User: How does a binder grip a mostly helical surface where acidic and basic side chains crowd around a few leucines and a histidine? The target is an Actinomycetes CATRA system-associated protein, or possibly one domain of it.

Target: MEDDIRDDALSLLREALAWRLIGDRWRAVDRALDGMAAALERGEADAFRRVLHDLELAGPTRVVPIEGASVLPAPEPVRERINQLVHTLAEVDRPDRRSPQDDRDVAAD

Starting 86-residue minibinder: PAVKEFAKLLKNLMENVDEDQVDDALREVHKRYEKIKPHGSRKVTIKVLKLIIKFLKELKKRFPSDRKRIKRVIKFYEHELKEAEQ

Structure prediction before any mutation:
């Protein structure tokens, strides 16, 4: 998997640990996490990218949540799934000699 | 006709989007894109993707607080475009 996609996934998954969403959105998050895990297991970068976008869109609304809408932090099973994915992605598994991926480094500090 | 309808959607979204509606605009664009992708010709898909990317770049300029999220979304559609052009 390309490092750019992995870095975006790590960034988004870490953001998701702080999300507060209505319950239906957490179901969409859970489905996206399932899809990410499946795509990683199959080594399907295109499928992973598409599901990562689903996760991006499941995330928070900018609008201040109303208390009557039952905004919730990540349920424990979702948090565990996110942490497991972060662990998997942050561990650079021993590459079997994949192509170099240094071309995405933006020198903007 | 499908490309023109999509362009009208994007124009209306840009004219009506406020800072707290950026997320909804992103979801609406993707919802409509998913309806077109399975049925659209390759040429239609390429044109729609180019429209989406142009729209997202304008949205990013207009709403700096959402810049990181919009940048990731642009990357998604840019990958889709590269696949469609192959």
């Amino acid at each position: 998997m390309e490092d750019d996609i992995r870095d975006d996934a790590l960034s988004l998954l870490r953001e998701a640990l702080a999300w507060r969403l209505i319950g239906d959105r957490w179901r969409a998050v859970d489905r996206a996490l399932d899809g990410m895990a499946a795509a990683l297991e199959r080594g399907e970068a295109d499928a992973f990218r598409r599901v990562l976008h689903d996760l991006e869109l499941a995330g928070p609304t900018r609008v201040v949540p109303i208390e009557g809408a039952s905004v919730l932090p990540a349920p424990e099973p979702v948090r565990e799934r996110i942490n497991q994915l972060v662990h998997t992605l942050a561990e650079v598994d021993r590459p079997d000699r994949r192509s170099p991926q240094d071309d995405r480094d933006v020198a903007a500090d | 006709p499908a490309v023109k309808e999509f362009a009208k959607l994007l124009k209306n979204l840009m004219e009506n989007v406020d800072e707290d509606q950026v997320d909804d605009a992103l979801r609406e664009v993707h919802k409509r894109y998913e309806k077109i992708k399975p049925h659209g010709s390759r040429k239609v898909t390429i044109k729609v993707l180019k429209l989406i990317i142009k729209f997202l770049k304008e949205l990013k300029k207009r709403f700096p607080s959402d810049r990181k999220r919009i940048k990731r979304v642009i990357k998604f559609y840019e990958h889709e475009l590269k696949e469609a052009e192959q």

Reply: It has to match charges locally and cover enough nonpolar surface to repay the cost of displacing water. All structures and binding outcomes here are computed predictions, with no measurement behind them.

User: What does H30→L + R72→F do to the starting binder?

Reply: Predicted affinity falls sharply, and no reliable complex emerges. Binder H30 originally hydrogen-bonds to target H53, while binder R72 forms salt bridges with target E15 and E56 and a hydrogen bond with S11. Hydrophobic replacements can supply none of these bonds, though either mutation could be responsible.

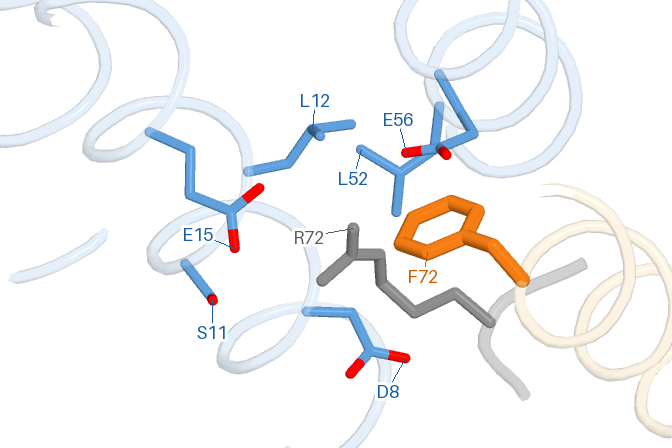
R72→F, with the old side chain gray, the new one orange, and target residues including S11, E15 and E56 blue. Each close-up shows one of several predicted models, with close polar atoms joined by dashes; the text goes by what most predictions agree on, which may be fewer bonds.

User: How about K37→T + Y77→F?

Reply: Predicted binding is weaker. Threonine removes a positive charge near target R50, either ring at 77 only grazes target H53, and binder E19 gains a salt bridge to target R62. These contacts don't explain the decline.

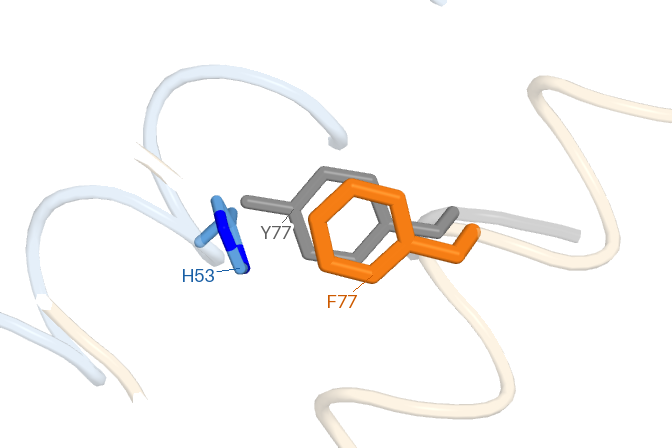
Y77→F beside target H53.

User: And D23→P + F76→Y?

Reply: The pair is predicted to be harmless but offers no gain, so the starting design stays. Proline rests against target T61 as aspartate does. Tyrosine preserves the ring's packing against target R49, R50 and H53, with an added backbone hydrogen bond to R49.

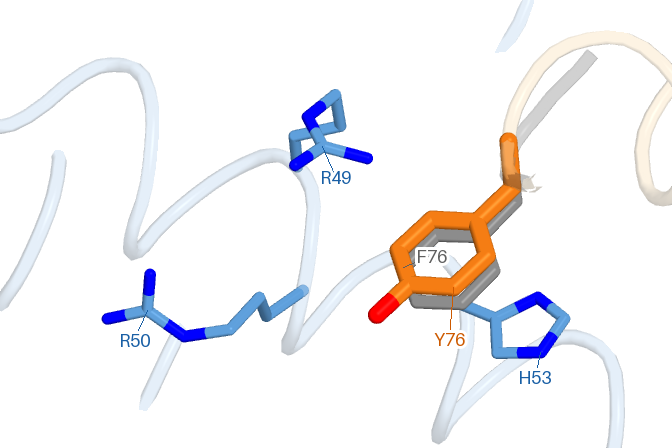
F76→Y with target R49, R50 and H53.

User: What happens with D20→N + R69→L + V73→H?

Reply: Predicted affinity decreases greatly, and the binder's placement becomes uncertain. In the starting design, D20 touches target V63, V73 lies against target H53, and R69 pairs with target E56 while hydrogen-bonding to the backbone of E56 and P60. Losing that arginine is a plausible cause, but this mutant cannot separate the three mutations.

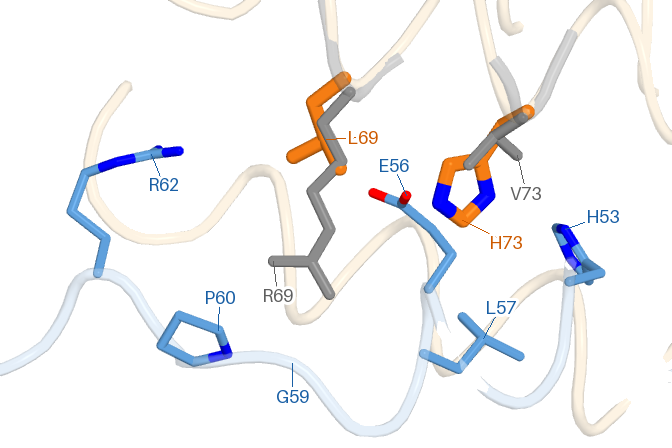
R69→L + V73→H near target H53, E56 and P60.

User: What about S65→Q + D66→E + R72→K?

Reply: Binding is predicted to be much weaker. Binder position 65 still skims target R62, and 66 keeps its salt bridge there. Lysine at 72, however, hardly reaches target E56 and loses arginine's other contacts, while binder R69 also loses its salt bridge to E56. Arginine's broad, flat guanidinium group can engage several partners at once, so positive charge alone is probably insufficient.

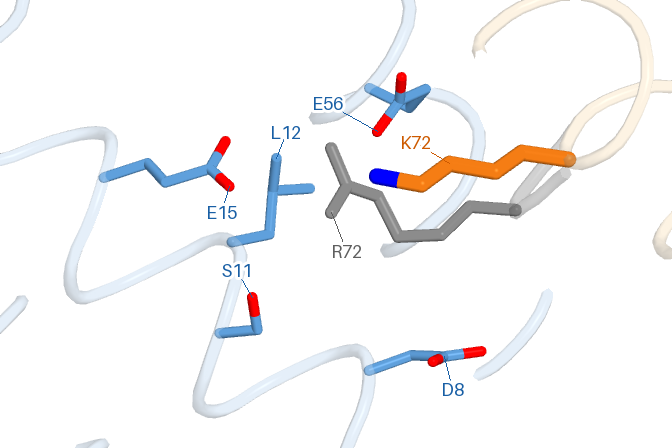
R72→K among target D8, S11, L12, E15 and E56.

User: How does S65→A + R72→K + F76→I fare?

Reply: It is predicted to be very harmful, leaving no dependable binding arrangement. Binder S65 has little contact to lose, but lysine again replaces the well-connected R72, and branched isoleucine replaces the flat ring lying against target R49, R50 and H53. Both losses may contribute.

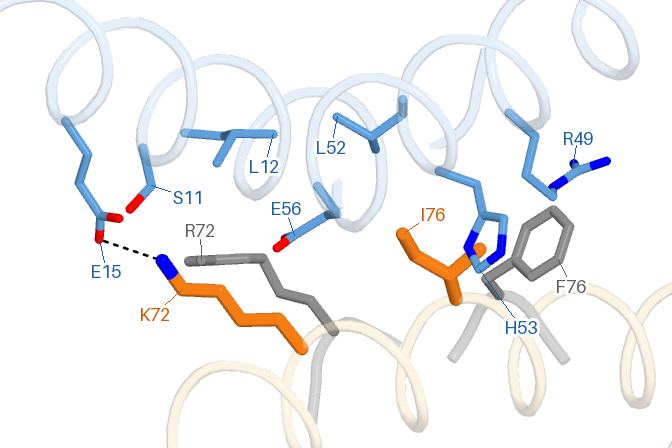
R72→K + F76→I near target E15, R49, H53 and E56.

User: What is the effect of H30→K + S65→G?

Reply: Predicted affinity decreases. Lysine retains packing against target H53 and L57, trading the hydrogen bond to H53 for a salt bridge to target D54. Other contacts appear, but binder R27 loses its hydrogen bond to the backbone of target G59, and glycine may loosen the binder's loop. New salt bridges need not mean a better design.

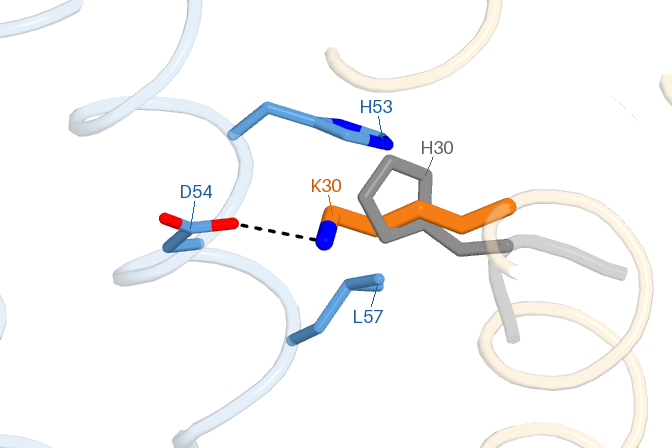
H30→K beside target H53, D54 and L57.

User: And L26→N + F76→E?

Reply: Predicted affinity falls steeply, with no trustworthy model of the complex. Binder L26 only brushes target L57, whereas F76 covers part of a target helix. Glutamate might seem suited to target R49 and R50, but it probably cannot replace the ring's packing. Asparagine could also destabilize the binder's second helix.

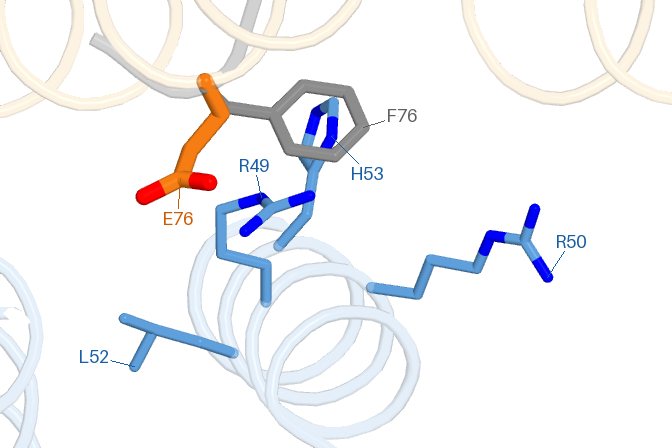
F76→E with target R49, R50, L52 and H53.

User: What does R69→L + F76→Y give?

Reply: Much weaker predicted binding. Leucine still touches target E56 but loses the salt bridge and the hydrogen bonds to the target backbone. Tyrosine makes the same contacts as in the harmless D23→P + F76→Y mutant, which points to the loss of binder R69 as the likely cause.

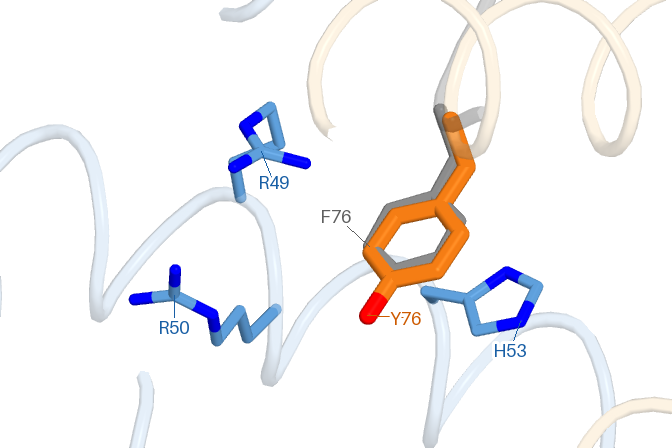
F76→Y alongside target R49, R50 and H53.

User: How about K75→Q + H79→G?

Reply: Predicted affinity rises, making this the best design so far. In the binder's fourth helix, position 75 gives up salt bridges to target D4 and D8, instead packing against D4 and hydrogen-bonding to its backbone. Glycine largely withdraws from target R49, while binder E80 now packs there and binder K82 pairs with target E2. Removing bulk may let these neighbours settle closer, though neither mutation is tested alone.

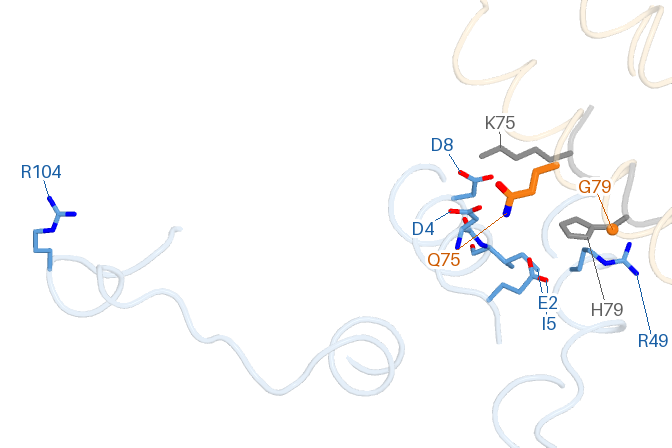
K75→Q + H79→G near target E2, D4, D8 and R49.

User: With those carried forward, what does H39→N + V73→A do?

Reply: Predicted binding becomes far weaker. Binder loop position 39 has no lasting target contact in either form. Alanine loses most of valine's contact with target H53, and binder H30 loses its hydrogen bond to the same histidine. Valine probably supplies bulk that holds this patch together.

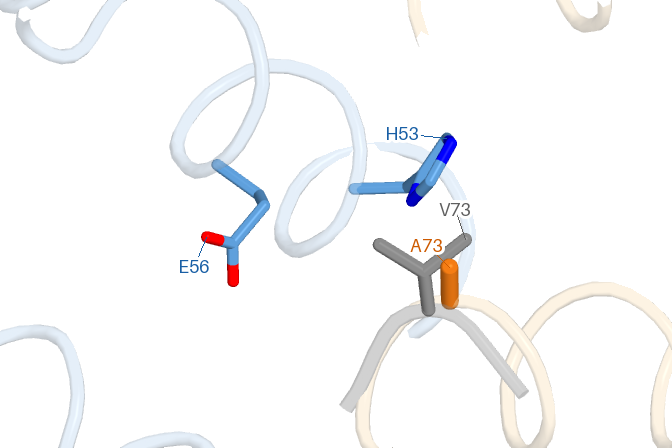
V73→A beside target H53 and E56.

User: And Y77→R + K82→H + E83→D?

Reply: This is predicted to be very harmful, and the binder cannot be placed with confidence. Mostly neutral histidine is a poor substitute for the lysine paired with target E2, and aspartate may be too short to keep glutamate's salt bridges to target R49 and R50. Binder Y77 scarcely meets the target but might support the fold. Their separate effects are unknown.

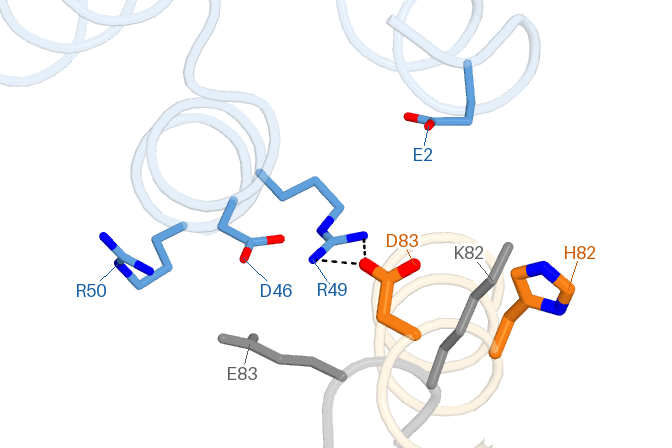
K82→H + E83→D with target E2, D46, R49 and R50.

User: What happens with H30→T + Q75→Y?

Reply: There is a large fall in predicted affinity. Threonine keeps the hydrogen bond to target H53 but no longer covers target L57. Tyrosine loses glutamine's hold on target D4 and only grazes D8. Binder S65 and E80 also lose contacts, to target R62 and R49 respectively, suggesting a poorer fit overall.

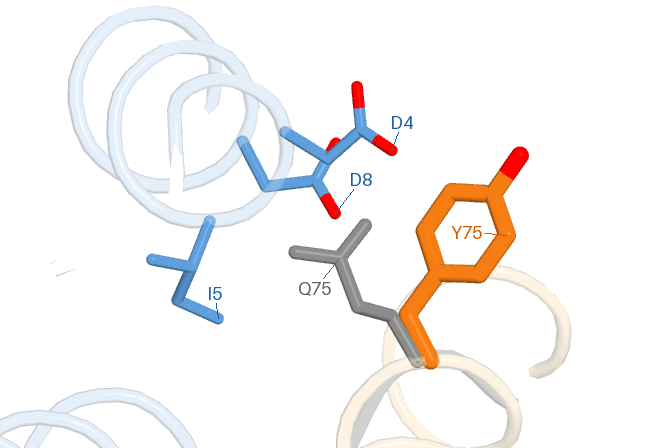
Q75→Y near target D4, I5 and D8.

User: What about F76→S + K82→N?

Reply: Predicted affinity decreases sharply, without a credible bound structure. Serine is too small to reproduce the ring's packing, and asparagine cannot form a salt bridge with target E2. Every mutant lacking an aromatic ring at binder position 76 has fared badly, although each carries other mutations too.

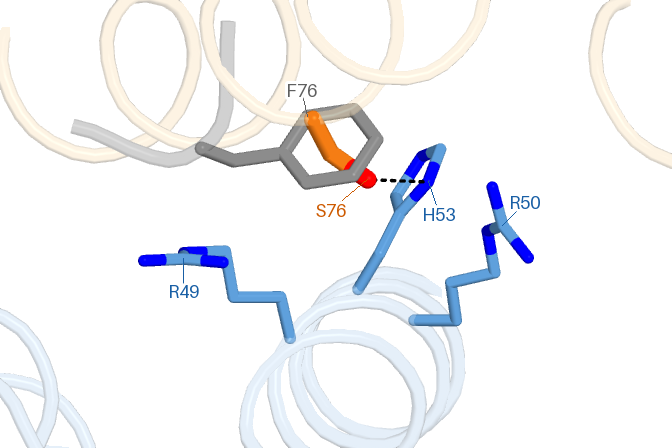
F76→S with target R49, R50 and H53.

User: How does H30→Y + Q75→N + E78→K fare?

Reply: Predicted binding is stronger, and this becomes the best design so far. Tyrosine lies against target H53 and L57 without histidine's hydrogen bond, so that bond appears dispensable. Asparagine hydrogen-bonds to target D8 instead of D4, and binder F76 loses a backbone hydrogen bond to target R49. Position 78 makes no persistent contact before or after. The ring at 30 may cover its patch better, but the gain belongs to all three together.

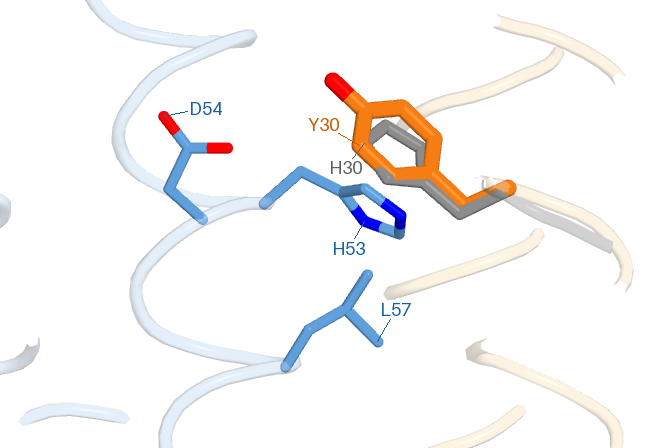
H30→Y beside target H53, D54 and L57, with the old binder laid onto the new pose.

User: Building on that, what does K57→M + K61→A do?

Reply: Predicted affinity is essentially unchanged, so the pair is not kept. Both positions lie in the binder's third helix and have no sustained target contact either way. Binder D20 picks up contact with target V63, to no evident benefit.

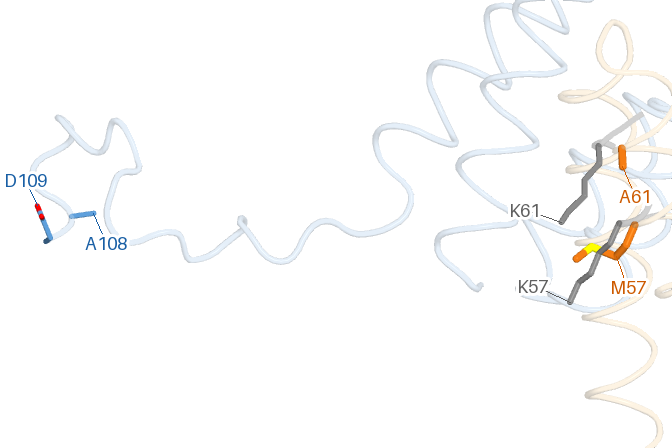
K57→M + K61→A with target A108 and D109.

User: Which design comes out best overall?

Reply: The one carrying H30→Y + K75→N + E78→K + H79→G relative to the start. Its predicted binding is much stronger than the starting design's, and its interface is modelled with confidence.

Final sequence: PAVKEFAKLLKNLMENVDEDQVDDALREVYKRYEKIKPHGSRKVTIKVLKLIIKFLKELKKRFPSDRKRIKRVINFYKGELKEAEQ

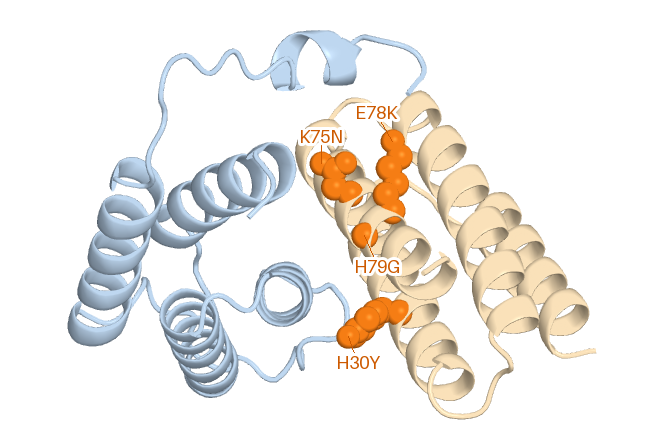
The whole final complex, with the target pale blue, the binder pale orange and side chains that differ from the start as orange spheres.

User: So what does this target want from a binder?

Reply: The predictions favor arginines at binder positions 69 and 72, both paired with target E56, with 72 also reaching target S11 and E15. Around target H53 they favor valine at binder position 73, phenylalanine or tyrosine at 76, and a ring at 30 that also covers target L57. Binder R27, never mutated, holds the target backbone nearby.

Further along the fourth helix, the preferred designs combine a neutral amide at 75, facing target D4 or D8, with glycine at 79. Binder E80 and E83 meet target R49 and R50, and binder K82 meets target E2.

The predictions argue against replacing either interface arginine at 69 or 72, even with lysine at 72, against shrinking 73, and against removing the ring at 76. Since every mutant combines mutations, these preferences are inferences, but they suggest that a side chain needs the shape and reach to fit its patch as well as a suitable charge.